Side-chain swaps in a nanobody modelled against a VPS37 domain

The starting design is a nanobody that sits against helices of a VPS37 C-terminal domain-containing protein from Aphanomyces astaci, with CDR2 supplying much of the contact. All structures and outcomes here are computed predictions, and none has been measured.

Target: MHVESNLGYEAQLAPLQSDVQSLKQQLHQAQESLHAKQTQQRQALVHFQAEPLVARVAQAADEADEASEEIAARFTNGEIDVSQFVTEFLPTRKLYHLRTTKVDRFTKP

Starting nanobody: EVQLVESGGGLVQAGGSLRLSCVASGIDIDLEMMAWYRQPPGNERDWVATILDDVTGYADSVKGRFTVSRDNAKNTLYLQMNSLEPEDTATYYCWDPFEEIWGQGTLVTVSS

Modelled complex:
């Protein structure tokens, strides 16, 4: 152990070590506060079944996305004309975007 | 300013039906998750139903009897209550969990 050979550097490091310990304690307190708030928020959401409903709306958004892609494929393959494509695709695409907006509202901070 | 105003409560006999309304202002009810709660006399508020988009959820005690819906043109949330029982007697509230706003409540009394 070279403790005595480092005494000069340890005197220079002492204020920095104190600062690091203070910052670690501040970080720990902030992490505990965040965890408590996340738990409280999650419990409030479960109380009225928010998470299962949001998940089902997200699934419905995915289904609308797939339906719109199938309509686009039928148009590209020549199975439907432009008029039929617009009539089927636009409402389905609007539904996808609306449902995605609703899901994002309840899953984004 | 966000406001929720419930109406449609009243006295009804057991087995009867009642439709509650919650008119919203300051929010677009189509984009919101909305819920119904009820507070029986002398008790805490209990969850009844939730709606987001076309998806709904219900408390076990009201499944098959109550239906939550909305009319986006009127910006109004509804609770259709059928086959009412005396245990359904409560003040009913609509709630926007995202805005954390309650309505004033509407009293439903179910007589035996």
């Amino acid at each position: 152990m070279h403790v005595e050979s480092n005494l000069g550097y340890e005197a220079q490091l002492a204020p920095l070590q104190s600062d690091v310990q203070s910052l670690k304690q501040q970080l720990h307190q902030a992490q505990e506060s965040l965890h408590a708030k996340q738990t409280q928020q999650r419990q409030a959401l479960v109380h009225f079944q928010a998470e299962p409903l949001v998940a089902r709306v997200a699934q419905a958004a995915d289904e609308a996305d797939e339906a719109s892609e199938e309509i686009a494929a039928r148009f590209t393959n020549g199975e439907i004309d432009v008029s039929q494509f617009v009539t089927e695709f636009l409402p389905t695409r609007k539904l996808y975007h609306l449902r995605t907006t609703k899901v994002d509202r309840f899953t984004k901070p | 300013e966000v406001q929720l105003v419930e109406s449609g409560g009243g006295l009804v006999q057991a087995g009867g039906s009642l439709r509650l309304s919650c008119v919203a202002s300051g929010i677009d009810i189509d984009l919101e998750m909305m819920a119904w709660y009820r507070q029986p006399p002398g008790n805490e508020r209990d969850w009844v139903a939730t709606i987001l988009d076309d998806v709904t959820g219900y408390a076990d005690s009201v499944k098959g009897r109550f239906t939550v819906s909305r009319d986006n043109a009127k910006n109004t949330l509804y609770l259709q209550m059928n086959s009412l029982e005396p245990e359904d007697t409560a003040t009913y509230y609509c709630w926007d969990p995202f805005e954390e706003i309650w309505g004033q409540g509407t009293l439903v009394t179910v007589s035996s």

Numbering runs sequentially along each chain and follows no antibody scheme. The binder's Met33, Thr50, Leu52, Val55 and Phe98 cover a hydrophobic patch formed by the target's Ala50, Leu53, Val54, Val57 and Phe106. Beside it, binder Asp30, Glu32, Asp53 and Asp54 form salt bridges with target Arg99, Lys102 and Arg105. Each round swaps binder residues in the working design, the best so far.

Round 1 combines Glu32→Ser in CDR1 with Asp53→Ile and Thr56→Asp in CDR2, and predicted affinity decreases sharply. In the working design, Glu32 pairs with the target's Arg105, and Asp53 with its Arg99 and Lys102. Neither replacement can form a salt bridge. The variant cannot be placed reliably, so its contacts are unknown and, as in all such cases, the explanation rests on the old ones.

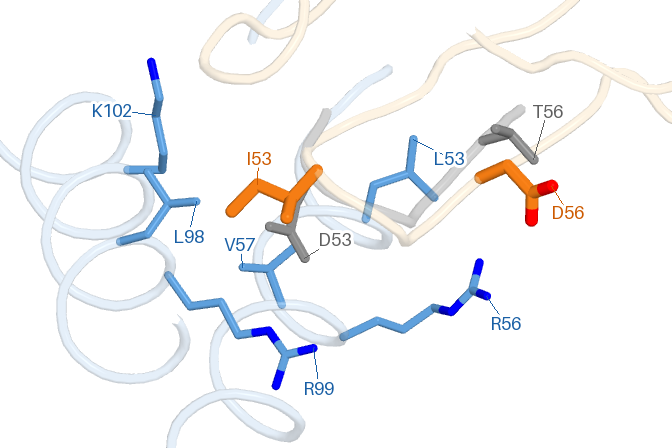
Asp53→Ile and Thr56→Asp near target Arg56, Arg99 and Lys102, with old side chains gray, new ones orange and target residues blue. Dashes in these pictures mark polar contacts in a single prediction; a bond that most other predictions lack is treated as absent in the text.

In round 2, the CDR2 swaps Ile51→Leu, Thr56→Ile and Gly57→Pro are predicted to destabilize the complex severely. No dependable placement emerges. Ile51 and Gly57 only graze the target, but proline restricts the backbone and could disturb the neighboring hydrogen bond from Thr56 to target Arg56.

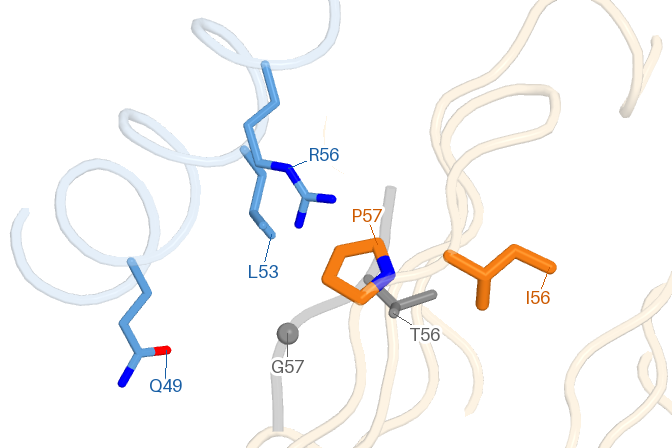
Gly57→Pro and Thr56→Ile beside target Gln49, Leu53 and Arg56.

Round 3 makes Leu52→Lys and Asp53→Leu in CDR2 and Phe98→Tyr in CDR3, and is far inferior by the score. Leu52 rests on target Val54, Val57 and Phe106, while Phe98 meets Arg105 and Phe106. The variant's position is uncertain, but adding a positive charge and removing an acid seems poorly suited to a greasy patch with a basic rim.

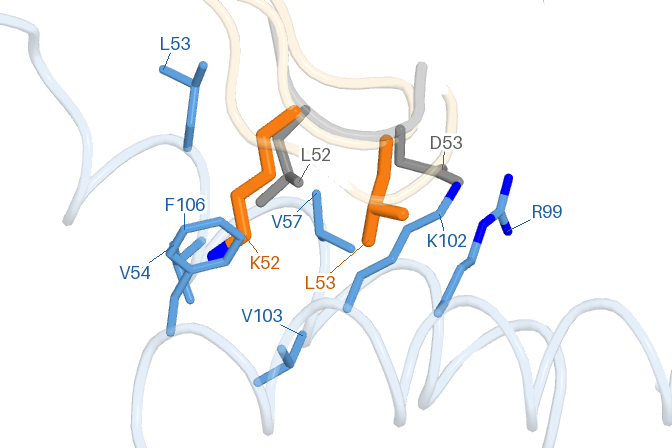
Leu52→Lys and Asp53→Leu, overlaid on the earlier pose, near target Val54, Val57 and Lys102.

Thr50→Val, Asp54→Gly and Tyr58→Phe, all in CDR2, make up round 4 and are expected to reduce affinity greatly. Thr50 lies against target Leu53, and Tyr58 brushes Gln49; each loses a hydroxyl. Glycine removes Asp54's salt bridge to target Arg99 and may loosen the loop, though no trustworthy structure confirms this.

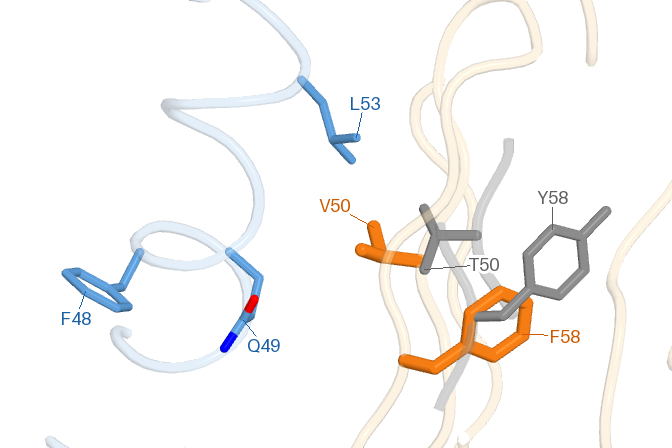
Thr50→Val and Tyr58→Phe near target Phe48, Gln49 and Leu53.

With Asp53→Tyr, Val55→Leu and Thr56→Trp in round 5, predicted affinity decreases steeply. Val55 nestles among target Leu53, Arg56 and Val57. All three side chains grow and an acid disappears, so crowding or lost charge pairing could explain why the variant finds no settled position.

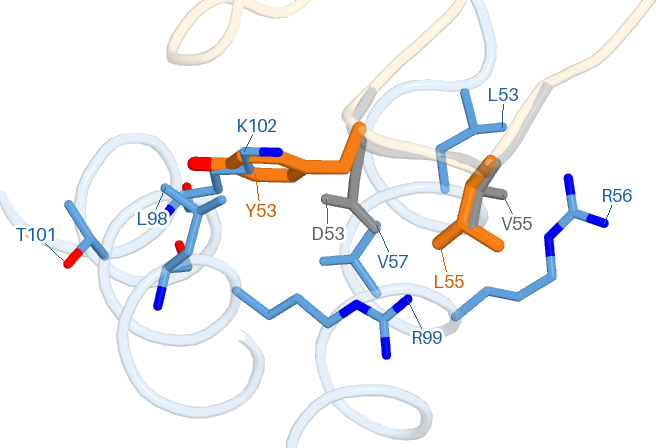
Asp53→Tyr and Val55→Leu, superposed on the earlier pose, near target Arg56, Val57 and Arg99.

Round 6 brings Leu31→Arg in CDR1 together with Asp53→Thr and Tyr58→Leu, and is predicted to destabilize the complex strongly. Leu31 leans on the target's Lys102, so arginine could put like charges together just as Asp53's counter-charge is removed. The binding mode remains unresolved.

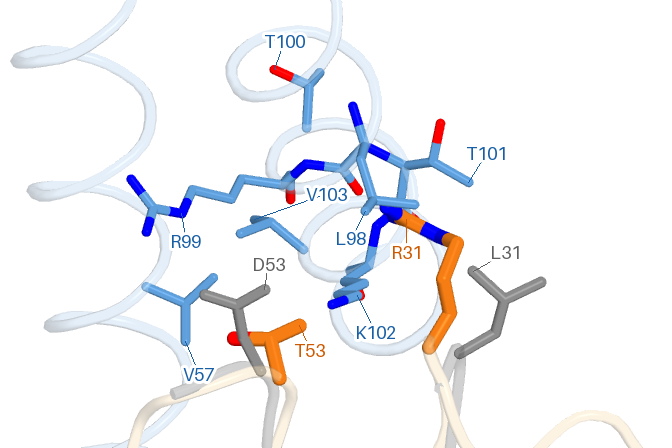
Asp53→Thr and Leu31→Arg, placed on the earlier pose, around target Arg99 and Lys102.

Round 7, with Glu32→Asp, Met33→Ile and Val55→Leu, is much inferior by the score. Although the swaps are conservative, the model cannot position the variant with confidence. Aspartate may fall short of target Arg105, and branched isoleucine may fit target Ala50 and Phe106 less well than the methionine in CDR1 does.

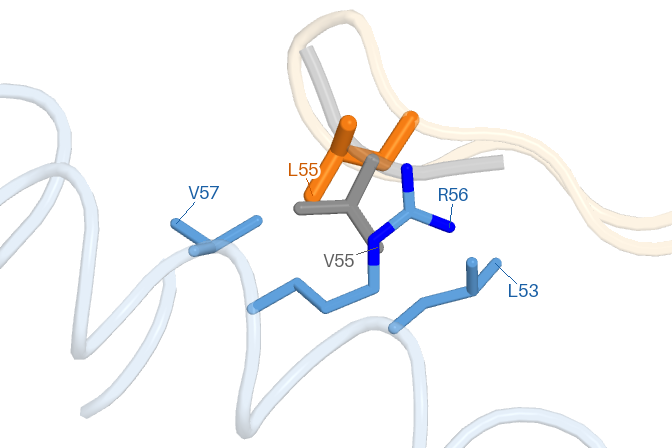
Val55→Leu among target Leu53, Arg56 and Val57.

For round 8, Leu31→Asn, Asp53→Ile and Thr56→Trp are expected to reduce affinity. Both the leucine and the aspartate that meet target Lys102 are gone, and placement is again unreliable. The contacts do not explain why this loss is milder than the earlier ones.

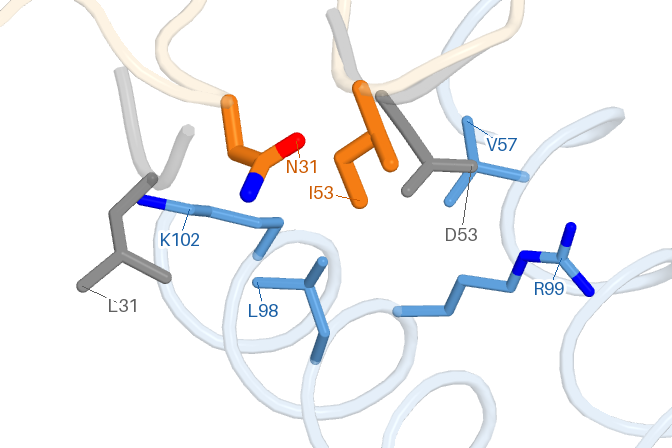
Asp53→Ile and Leu31→Asn near target Val57, Arg99 and Lys102.

Round 9 joins Glu32→Asp and Asp53→Gln to Pro97→Phe in CDR3, and predicted affinity decreases greatly. Pro97 has no lasting target contact to lose. The variant's fit is undetermined, but shortening one acid and neutralizing another may weaken the pairing with the target's basic residues.

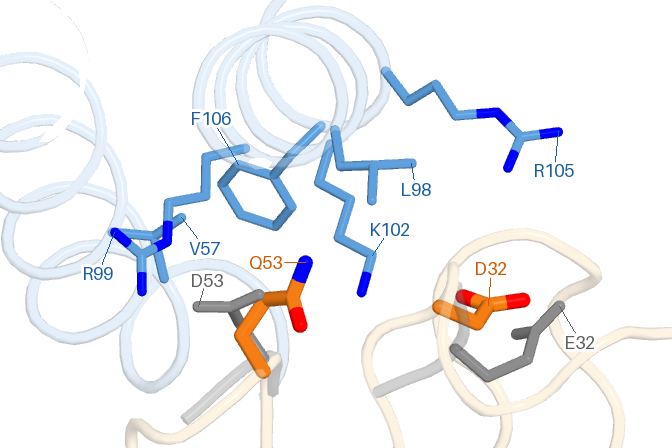
Asp53→Gln and Glu32→Asp near target Arg99, Lys102 and Arg105.

Asp30→Pro in CDR1, Asp54→Glu and Gly57→Ile are predicted to destabilize the complex in round 10. Asp30 holds target Lys102 through a salt bridge and a backbone hydrogen bond. Proline has no charge and constrains the backbone, while isoleucine adds bulk near target Gln49 and Leu53. No firm structure separates these possibilities.

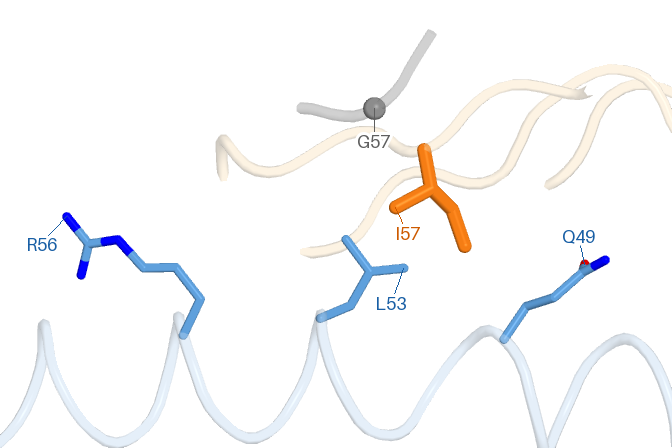
Gly57→Ile beside target Gln49, Leu53 and Arg56.

Round 11 introduces Asp53→Asn, Gly57→Lys and Phe98→Ser, which are expected to reduce affinity heavily. Asparagine keeps aspartate's shape without its charge, and serine removes the ring lying on target Arg105 and Phe106. Either might matter, as might the added lysine, and the variant's orientation is unclear.

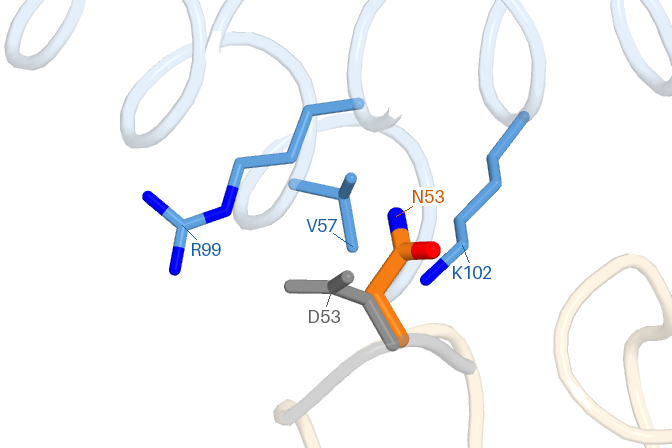
Asp53→Asn, overlaid on the earlier pose, near target Val57, Arg99 and Lys102.

In round 12, Asp53→Arg, Val55→Ile and the CDR3 swap Trp95→Arg give a design far inferior by the score. Trp95 makes no steady target contact here. Reversing the charge that faces target Arg99 and Lys102 is a likelier liability, although no credible placement is available to check.

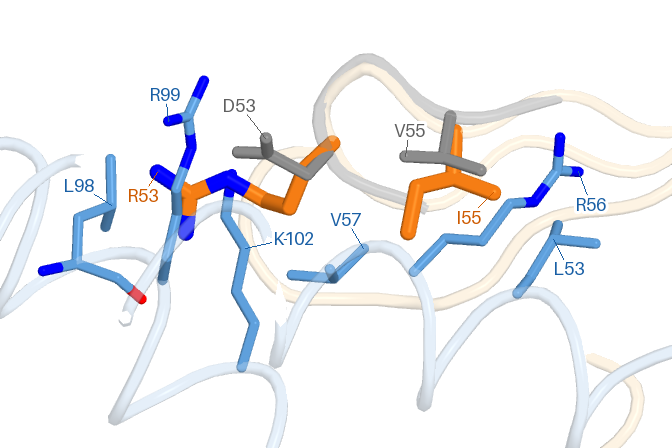
Val55→Ile and Asp53→Arg, superposed on the earlier pose, near target Val57, Arg99 and Lys102.

Round 13 makes Asp30→Thr, Glu32→Lys and Tyr58→Phe, and predicted affinity decreases sharply. The variant again fails to settle. CDR1 gives up the acids paired with target Lys102 and Arg105, and the new lysine may repel that arginine.

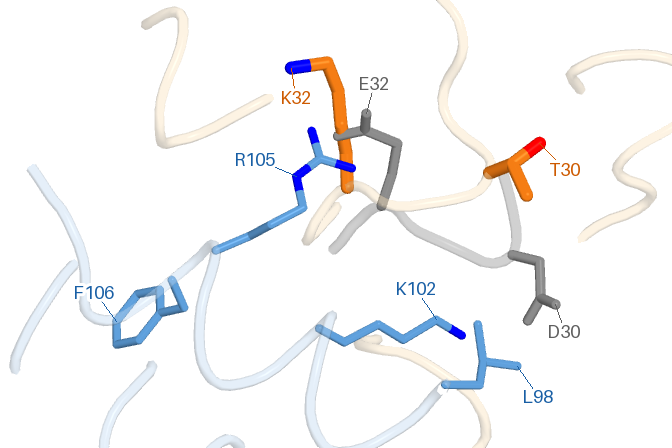
Asp30→Thr and Glu32→Lys near target Lys102, Arg105 and Phe106.

Glu32→Gln, Leu52→Phe and Pro97→Gln, in round 14, are expected to enhance affinity, and the variant becomes the working design. Phe52 keeps leucine's contacts with target Val54 and Val57 and trades Phe106 for Lys102. Its broad ring may suit the border between the hydrophobic patch and the lysine's aliphatic stem. Gln32 only skims target Arg105, so that salt bridge appears dispensable in this combination. Gln97 lightly touches target Val46, and framework Trp47 loses contact with target Phe48. No single swap can be credited.

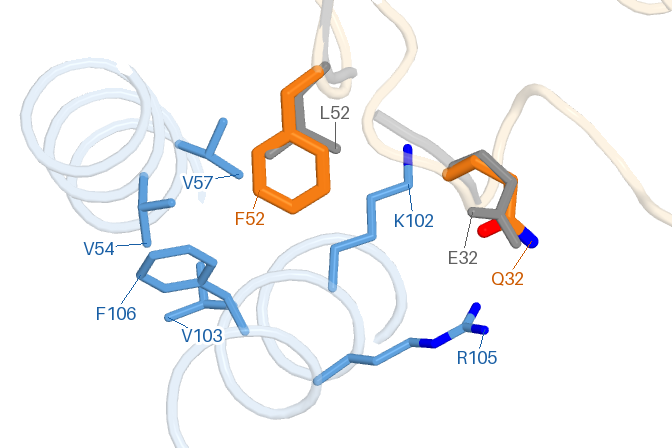
Leu52→Phe and Glu32→Gln near target Val54, Val57, Lys102 and Arg105.

Round 15 adds Met33→Leu, Val55→Leu and, in CDR3, Glu100→Lys; predicted affinity increases, and all three are carried forward. Leu33 preserves the contacts with target Ala50 and Phe106. Leu55 stays on target Arg56 and Val57 but leaves Leu53, which the binder's Phe52 now covers. Position 100 makes no steady contact before or after.

Elsewhere, binder Trp95 reaches target Val46 and Gln97 forms a hydrogen bond to target His47. Binder Asp30 loses both links to target Lys102, and Asp53 no longer presses against that lysine, though their salt bridge survives. A small reseating that engages CDR3 may account for the gain. Val55→Leu also appears in rounds 5 and 7, so its companion swaps or the changed background probably decide the result.

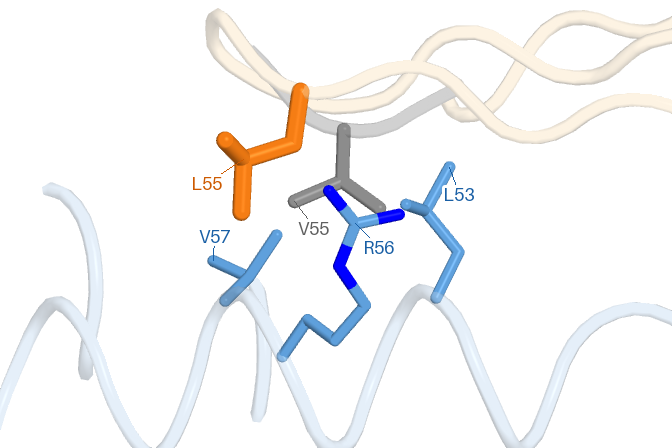
Val55→Leu beside target Leu53, Arg56 and Val57.

Round 16 applies Leu33→Asn, Thr50→Tyr and Gly57→Glu and is predicted to destabilize the complex severely, leaving the working design unchanged. The variant has no reliable placement. Polar asparagine is a doubtful partner for target Ala50 and Phe106, while tyrosine and glutamate may crowd target Leu53.

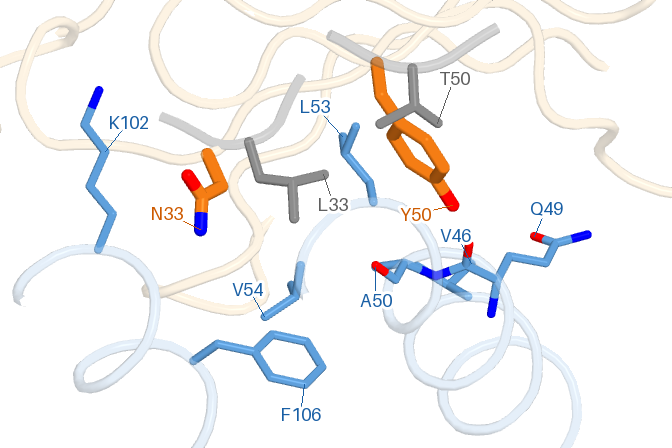
Thr50→Tyr and Leu33→Asn near target Ala50, Leu53 and Phe106.

With Phe52→Asp, Asp54→Gly and Leu55→Val, round 17 is inferior by the score and is set aside. Asp52 gains a salt bridge to target Lys102 and still touches Val57, but gives up Leu53 and Val54. Gly54 loses what had become a faint contact with target Arg99, and Val55 keeps leucine's partners. Binder Asp30 and Asp53 gain backbone hydrogen bonds, and Phe98 reaches target Lys102. However, binder Leu33 leaves target Ala50 and Phe106, and Gln32 loses a hydrogen bond it had acquired to Arg105. The new contacts apparently do not repay the lost hydrophobic cover.

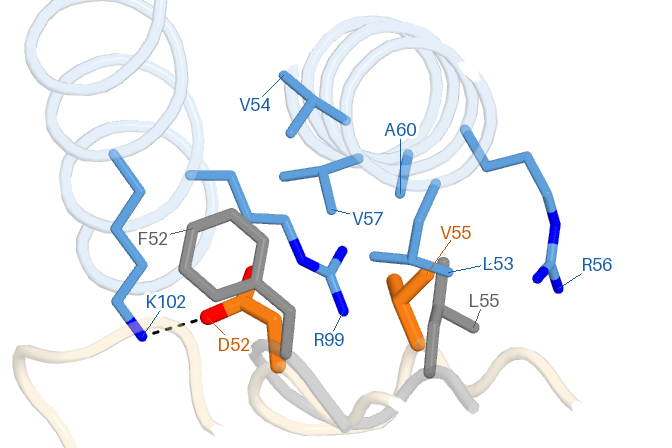
Phe52→Asp and Leu55→Val near target Leu53, Val54, Val57 and Lys102.

The best design overall comes from round 15 and carries Glu32→Gln, Met33→Leu, Leu52→Phe, Val55→Leu, Pro97→Gln and Glu100→Lys. It is far superior to the start by the score, though its interface is modelled with only moderate confidence.

Final nanobody: EVQLVESGGGLVQAGGSLRLSCVASGIDIDLQLMAWYRQPPGNERDWVATIFDDLTGYADSVKGRFTVSRDNAKNTLYLQMNSLEPEDTATYYCWDQFEKIWGQGTLVTVSS

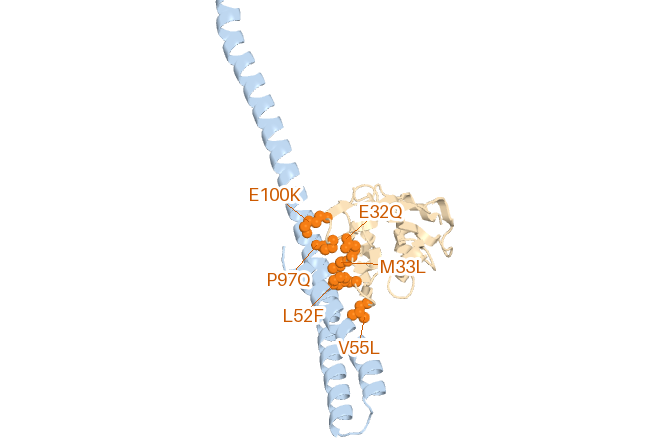
The whole final complex, with the target pale blue, the binder pale orange and side chains that differ from the start as orange spheres.

The predictions favor a hydrophobic center: binder Leu33, Phe52, Leu55 and Phe98, with a compact Thr50, over target Ala50, Leu53, Val54, Val57 and Phe106. At one edge, binder Tyr37, Trp95 and Trp102 gather on target Val46, and Gln97 offers a hydrogen bond to His47. The target's basic residues suit acidic or polar partners, with binder Asp53 bridging Arg99 and Lys102, Glu99 and Gln32 meeting Arg105, and Thr56 making a backbone hydrogen bond to Arg56.

The predictions disfavor polar or charged side chains at binder positions 33 and 52, positive charge facing the basic rim, and replacement of Asp53, Thr56 or Gly57. Because every round changes several residues at once, these preferences are inferred from combinations. Asp53 is the most extensively tested, and every variant lacking it has lower predicted affinity.